# Editing a nanobody against a DUF2097 protein

Our target was a DUF2097 domain-containing protein from Methanobacteriaceae.

Target sequence: MEKILKMDCDEAISYVKDNVNDYDYLELSYNRVFTPGEVISVETDHLKGKDVCNVMIQVKGDTVRNTILIDLEEVKDDLIEMRHVPKDKEEGILIEIERCEI

Starting nanobody, numbered sequentially like the target: EVQLVESGGGLVQAGGSLRLSCAASGRTSSILVVGWFRQAPGKERTFVARITLSSGTTYYADSVKGRFTISRDNAKNTVYLQMNSLKPEDTAIYYCAAFVREVKGLLVAYWGQGTQVTVSS

Predicted starting complex, target first:
Amino acid sequence: MEKILKMDCDEAISYVKDNVNDYDYLELSYNRVFTPGEVISVETDHLKGKDVCNVMIQVKGDTVRNTILIDLEEVKDDLIEMRHVPKDKEEGILIEIERCEI
Amino acid sequence: EVQLVESGGGLVQAGGSLRLSCAASGRTSSILVVGWFRQAPGKERTFVARITLSSGTTYYADSVKGRFTISRDNAKNTVYLQMNSLKPEDTAIYYCAAFVREVKGLLVAYWGQGTQVTVSS
């Protein structure tokens, strides 16, 4: 049975920073974008007063065109949902995201 | 459209060094990030390193940290991968990828054709 968490956009970014590791499975939904795949990297930074959270995902499938890079801080007010399956677990965590800028 | 050409691959003994180049042409101003990936025979393509072209910020896979260095020459639209202390496990086809903005927040990879690196023991 999949665990369900509810949180706002800032908490969702914190979840990724604190809990999502290389080789985990991650699905991101924001606006019209859906990116199901294997996490290659999560990189966080604070540059010139701006937070950055870059996630590189190899999207489901074998084509080299399926590799993406997403800055979660750039799209945080559009985040809707995430699904995270840690690589050492069989069951995922569904994260329902409350928009921060209502 | 963006085109990428890798060069600098070859045969080298373990412990040796190679420098790979990724030359970009076409709509190069749309490229925000360049990465190197590698694919050994019968295996999936794996991440090696990437660099953000505007800032020079780098990120490396754990397997290559301390041995490989990614760098850029924006005037030449070229990204380099300096590979030192090479091991037989580094044997692969090395691909560069240009990450281009598709929509807000999303960069999508465009790939070169690859260059073979073979490390003999």
């Amino acid at each position: 049975m999949e665990k369900i968490l509810k949180m706002d956009c800032d908490e969702a970014i914190s979840y990724v920073k604190d809990n999502v590791n290389d080789y985990d499975y991650l699905e991101l939904s924001y606006n019209r974008v859906f990116t199901p795949g294997e996490v290659i990297s999560v990189e966080t930074d604070h540059l010139k007063g701006k937070d950055v959270c870059n996630v590189m995902i190899q999207v489901k499938g074998d084509t080299v065109r399926n590799t993406i890079l997403i800055d979660l801080e750039e799209v945080k007010d559009d985040l809707i949902e995430m699904r995270h399956v840690p690589k050492d677990k069989e069951e995922g965590i569904l994260i329902e995201i409350e928009r921060c800028e209502i | 459209e963006v085109q990428l050409v890798e060069s600098g691959g070859g045969l080298v003994q373990a412990g040796g060094s190679l420098r790979l180049s990724c030359a970009a042409s076409g709509r190069t101003s749309s490229i925000l990030v360049v990465g190197w990936f590698r694919q050994a025979p019968g295996k999936e393509r794996t991440f090696v390193a990437r660099i953000t072209l505007s800032s020079g910020t780098t990120y490396y896979a754990d397997s290559v940290k301390g041995r490989f260095t990614i760098s850029r020459d924006n005037a030449k639209n070229t990204v380099y991968l300096q590979m030192n202390s090479l091991k037989p496990e580094d044997t692969a086809i090395y691909y560069c990828a240009a990450f281009v903005r598709e929509v807000k927040g999303l960069l999508v990879a465009y790939w070169g054709q690859g260059t073979q690196v073979t490390v003999s023991s």

All the structures and binding changes that follow came from computer predictions, not laboratory measurements.

## Step 1: L107→F + A109→V + Y110→W

We began with L107→F + A109→V + Y110→W, all in the binder's CDR3, and the modelled interface deteriorated. F107 kept leucine's packing and backbone hydrogen bond with target L69. V109 still lay against target T67 but lost alanine's backbone bond to it, while position 110 had no lasting contact before or after. Valine's extra bulk may have disturbed the backbone pairing, though we could not single out one edit. The starting sequence remained our working design.

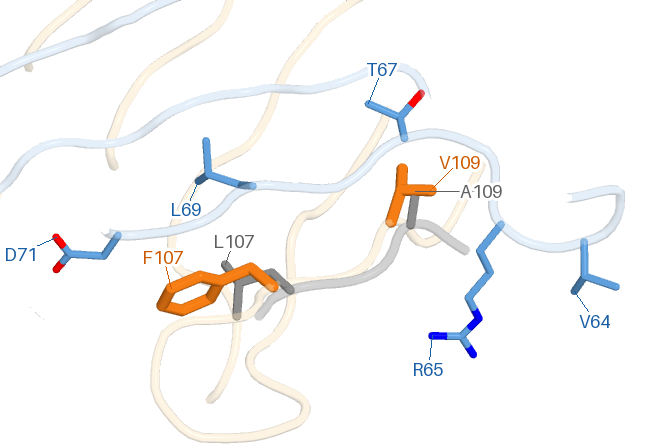
L107→F and A109→V near target T67 and L69, with old side chains in gray, new ones in orange and target residues in blue. Dashes in these pictures mark polar contacts in a single prediction; only those that persist from model to model count as bonds in the text.

## Step 2: R101→H

The CDR3 edit R101→H left predicted binding about the same. Arginine had formed a salt bridge with E74, in a target helix, whereas the shorter, mostly neutral histidine found no steady partner. That bridge therefore seemed to contribute little. The working design kept R101.

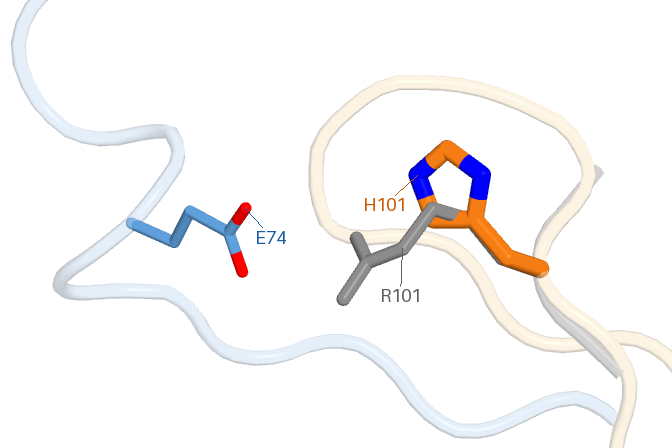
R101→H beside target E74.

## Step 3: L107→I

L107→I was predicted to impair binding severely. Isoleucine still touched target L69, but the backbone hydrogen bond was gone. Nearby, binder L106 left target I68 and I70, and binder K104 lost its backbone bond to target Y30. Isoleucine branches closer to the main chain than leucine does, which may have shifted this stretch of CDR3 away from the target strand. Leucine stayed.

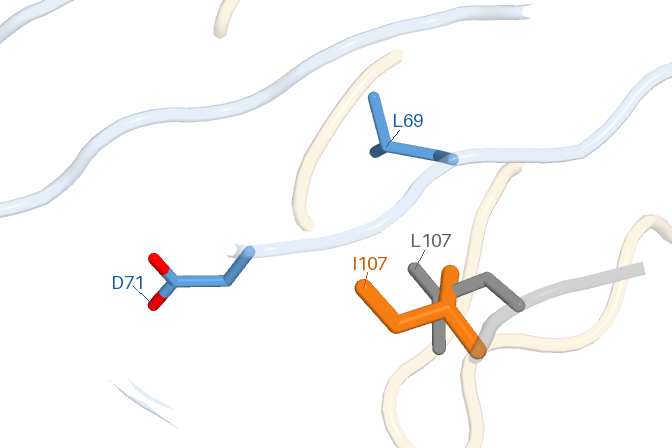
L107→I with target L69 and D71.

## Step 4: Y59→H + L106→V + L107→F

Combining Y59→H + L106→V + L107→F gave a better predicted binder. In CDR2, Y59 had rested on target E43. H59 instead hydrogen-bonded to target D22 and the backbone of I40, and packed against S41. A compact ring that can both donate and accept hydrogen bonds plausibly suited this polar patch. Binder T52 and T57 also picked up contacts with target E43.

In CDR3, position 106 traded target I68 and I70 for Y30, while F107 preserved the packing and backbone bond with target L69. We could not divide the credit among the edits, and all three entered the working design.

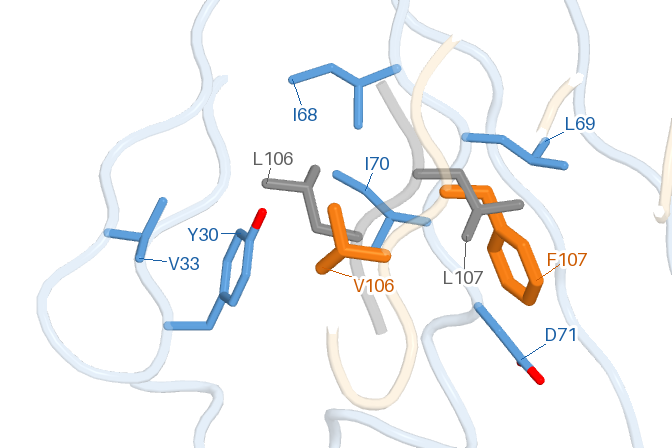
L106→V and L107→F among target Y30, I68, L69 and I70.

## Step 5: T52→S + H59→Y + V106→I

With T52→S + H59→Y + V106→I, the modelled interface deteriorated sharply. In CDR2, S52 lacked threonine's hydrogen bond to target E43. Y59 lay against target S41 and E43 but gave up histidine's bonds to D22 and I40. In CDR3, I106 kept target Y30 and added I70. The polar losses may have outweighed the added packing, and we kept none of these edits.

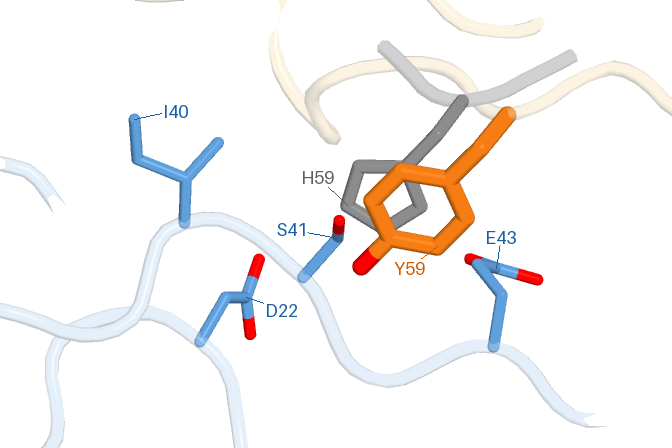
H59→Y near target D22, I40, S41 and E43.

## Step 6: F99→Y

Next came F99→Y in CDR3, which made little difference to predicted binding. Both rings sat against target M56, T67 and L69, and tyrosine's hydroxyl added a hydrogen bond to T67. Such a bond has to repay the cost of taking its partners out of water, so it may have brought no net gain. The working design retained F99.

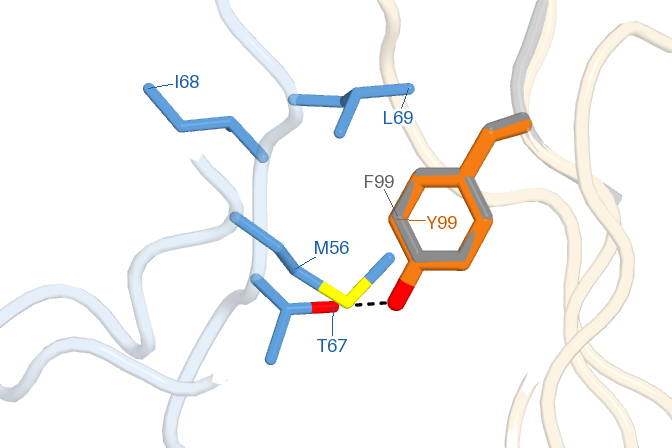
F99→Y against target M56, T67, I68 and L69.

## Step 7: S55→D + T57→R + F107→Y

S55→D + T57→R + F107→Y produced a poorer predicted binder. In CDR2, S55 had only grazed target E43 and D45, and aspartate now put a negative charge close to D45. R57 formed a salt bridge with that same residue, but threonine's packing on target E43 disappeared, as did binder T52's bond to it. In CDR3, Y107 made the same contacts with target L69 as phenylalanine. Charge repulsion and the looser hold on E43 were both possible causes. We set the combination aside.

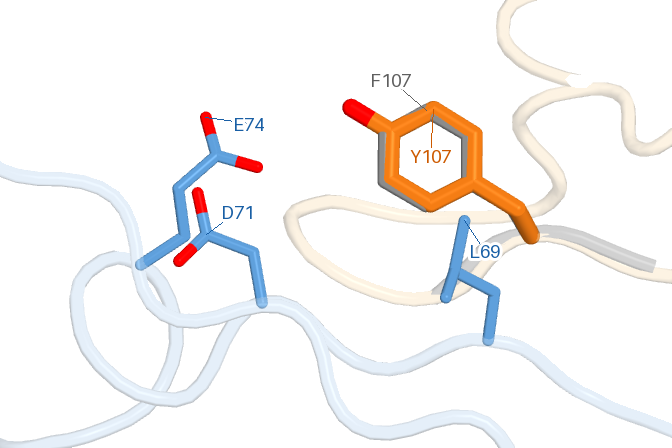
F107→Y with target L69, D71 and E74.

## Step 8: T57→S + H59→Y + F107→L

The set T57→S + H59→Y + F107→L was predicted to impair binding greatly. S57 no longer reached target E43, and binder T52 lost its hydrogen bond there too. Y59 again exchanged the bonds to target D22 and I40 for packing on E43. L107 kept both kinds of contact with target L69. The visible losses thus clustered in CDR2, although the smaller side chain at 107 could also have mattered. The working design was unchanged.

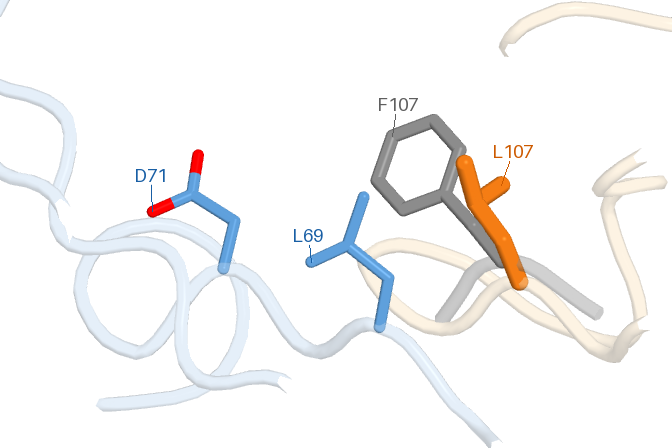
F107→L beside target L69 and D71.

## Step 9: F107→I

F107→I on its own made a much poorer predicted binder. As in step 3, isoleucine packed against target L69 without the backbone hydrogen bond. Binder G105 also lost its backbone bond to target D71, and binder V106 left target Y30. Seeing this in a second background strengthened the inference that branching next to the main chain at 107 disrupted the pairing with the target strand. We kept F107.

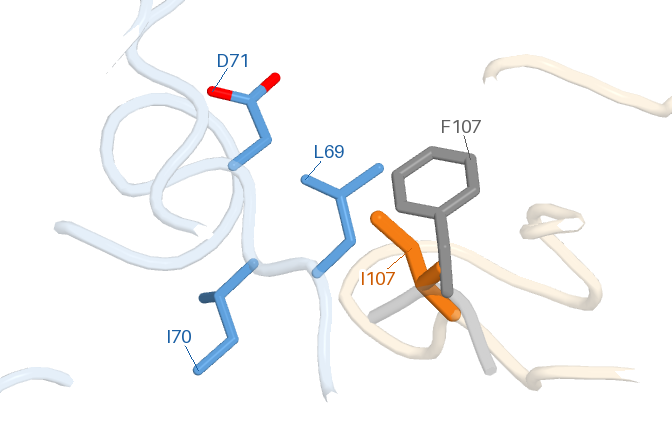
F107→I alongside target L69, I70 and D71.

## Step 10: T57→S + H59→Y + V106→L

When we tried T57→S + H59→Y + V106→L, the modelled interface deteriorated. This time S57 hydrogen-bonded to target E43, where threonine had packed. Y59 kept the contacts with target D22 and S41, though not the bond to the I40 backbone. L106 moved from target Y30 back to I68 and I70.

The drop was smaller than in step 8, which had the same CDR2 edits, hinting that F107 or L106 softened it. Every return to Y59 had now fared worse, but always alongside other edits. Nothing was carried forward.

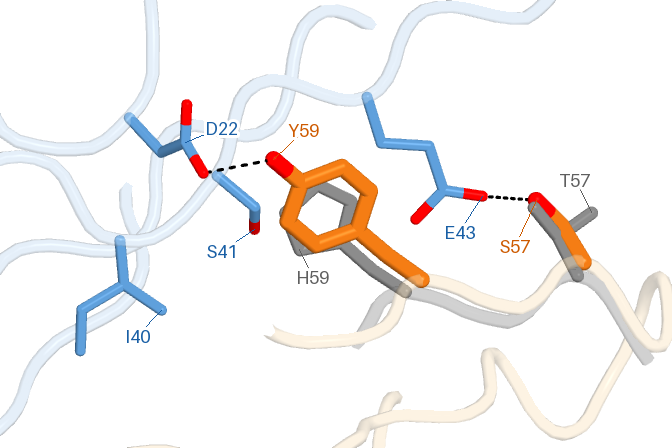
H59→Y and T57→S near target D22, I40, S41 and E43.

## Step 11: F107→N

F107→N was predicted to impair binding heavily. Yet asparagine kept the packing and backbone bond with target L69, and even added a side-chain hydrogen bond to that residue's backbone. The contacts alone did not explain the drop. Perhaps a small polar amide covered the hydrophobic L69 side chain less well than a phenyl ring did. Phenylalanine remained.

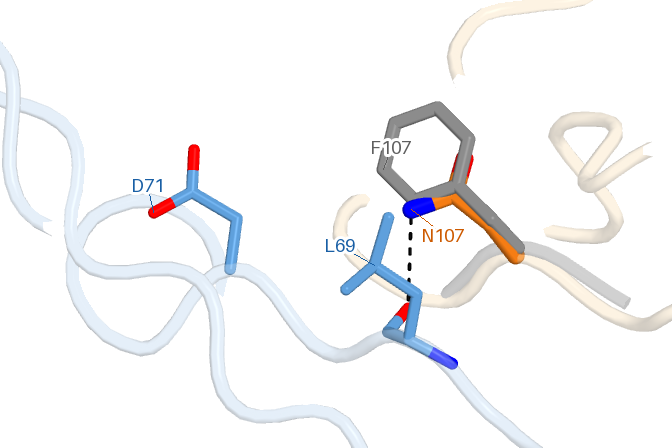
F107→N next to target L69 and D71.

## Step 12: L32→Y + T52→I + S55→G

After L32→Y + T52→I + S55→G, predicted binding was essentially unchanged. In CDR1, L32 had only brushed target N54 and L69, whereas Y32 packed against both and hydrogen-bonded to N54. In CDR2, I52 could not make threonine's bond to target E43, and G55 had no steady contact. Binder H59 gained a bond to target E43, while binder R50 lost one to target S41. Gains and losses may have cancelled, and we left the working design as it was.

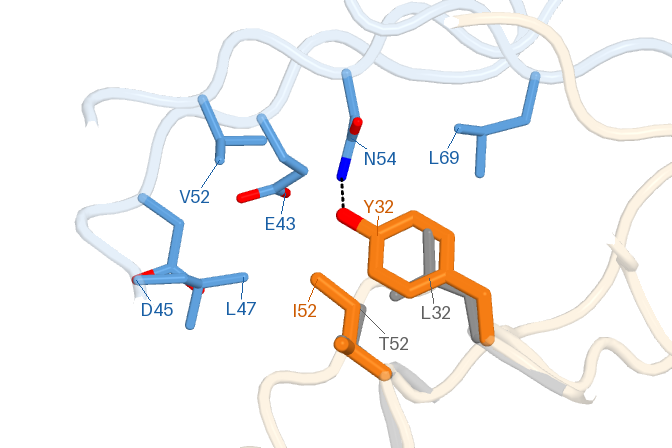
L32→Y and T52→I with target E43, D45, N54 and L69.

## Step 13: F99→L

With F99→L alone, the modelled interface improved. Leucine kept phenylalanine's contacts with target M56, T67 and L69 and added I68. Other binder residues closed in as well: L32 settled against target L69, and framework F37 against target I40 and M56. Since phenylalanine and tyrosine had performed alike, a smaller, more flexible side chain may have let the surfaces fit together more closely than either ring allowed. L99 joined the working design.

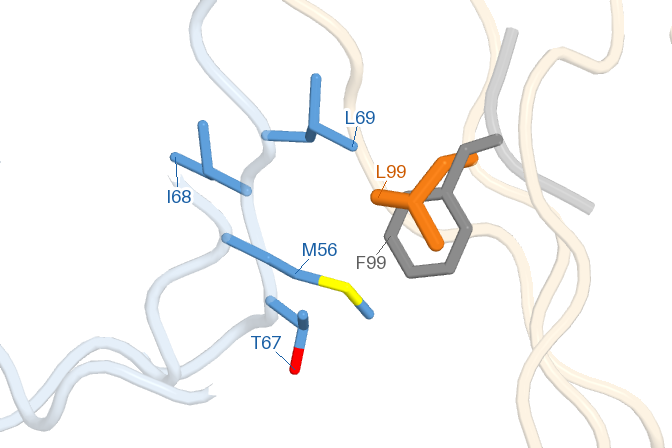
F99→L against target M56, T67, I68 and L69.

## Step 14: V108→Q

V108→Q in CDR3 gave a far poorer predicted binder. Valine had made only glancing contact with target N66, T67 and I68. With glutamine, no binding arrangement could be modelled reliably, so there were no new contacts to interpret. Valine favors extended backbones and may have helped shape the segment between binder F107 and A109. We retained it.

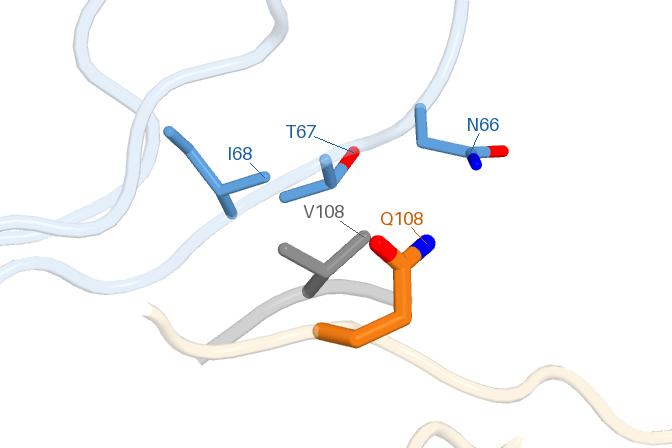
V108→Q near target N66, T67 and I68.

## Step 15: A109→S

Adding a hydroxyl through A109→S was predicted to impair binding drastically. Alanine had packed against target T67, with its backbone hydrogen-bonded to both N66 and T67. The serine variant yielded no dependable model of the complex, leaving the cause uncertain. Together with valine in step 1, it suggested a snug site with little tolerance for extra bulk or polarity. A109 stayed.

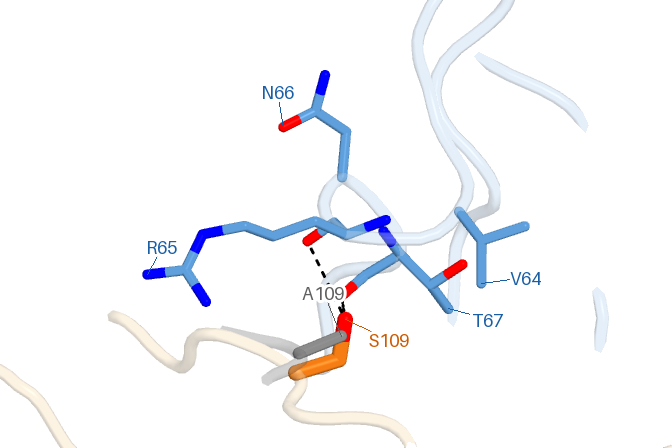
A109→S with target V64, R65, N66 and T67.

## Step 16: L99→F + G105→A + V106→L

Under the CDR3 edits L99→F + G105→A + V106→L, the modelled interface deteriorated substantially. F99 lost contact with target L69, and the packing that binder L32 had gained in step 13 vanished, along with that of binder F37 on target M56. A105 kept the backbone bond to target D71 and packed against D71, E74 and V75, but lost glycine's bond to E74. L106 swapped target Y30 for I68.

Undoing step 13 probably accounted for part of the drop, and alanine may have crowded the target helix. We discarded all three edits.

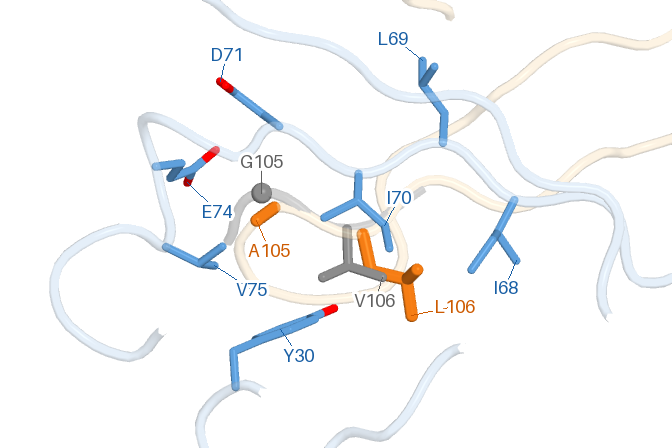
G105→A and V106→L among target Y30, I68, D71, E74 and V75.

The best design overall was the one from step 13, carrying Y59→H + F99→L + L106→V + L107→F. It was a far better predicted binder than the starting nanobody, and its interface was modelled with confidence.

Final sequence: EVQLVESGGGLVQAGGSLRLSCAASGRTSSILVVGWFRQAPGKERTFVARITLSSGTTHYADSVKGRFTISRDNAKNTVYLQMNSLKPEDTAIYYCAALVREVKGVFVAYWGQGTQVTVSS

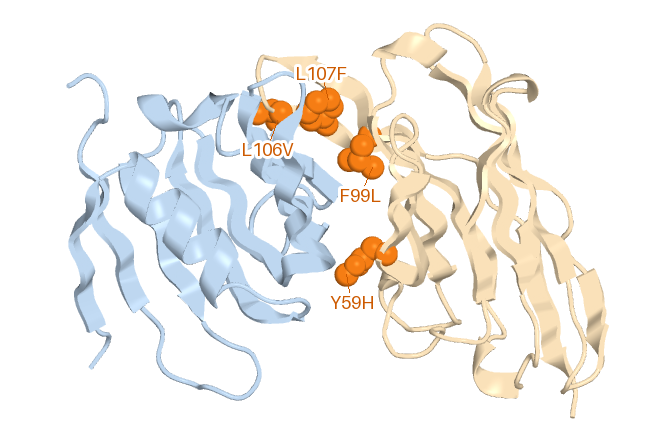
The whole final complex, with the target in pale blue, the binder in pale orange and side chains that differ from the start as orange spheres.

## What this target wants from a binder

Above all, the predictions favored a CDR3 that paired with the target's strand, through backbone bonds from binder G105, F107 and A109 to target D71, L69 and T67. Position 107 suited phenylalanine or leucine, while isoleucine and asparagine were strongly disfavored. The models preferred valine over glutamine at 108 and a small, nonpolar alanine at 109. Glycine at 105 and valine at 106 were the safer choices, though neither was tested alone.

On the largely hydrophobic surface around target M56, I68 and L69, the predictions favored leucine over an aromatic ring at binder position 99, with binder L32, F37 and F47 packing nearby.

At the polar patch of target D22, S41 and E43, the best models used binder R50, T52, T57 and H59. Tyrosine at 59 and an acidic side chain near target D45 looked worth avoiding, though that evidence came from combined edits. Extra hydrogen bonds alone did not ensure better predicted binding, and the salt bridge from binder R101 appeared dispensable.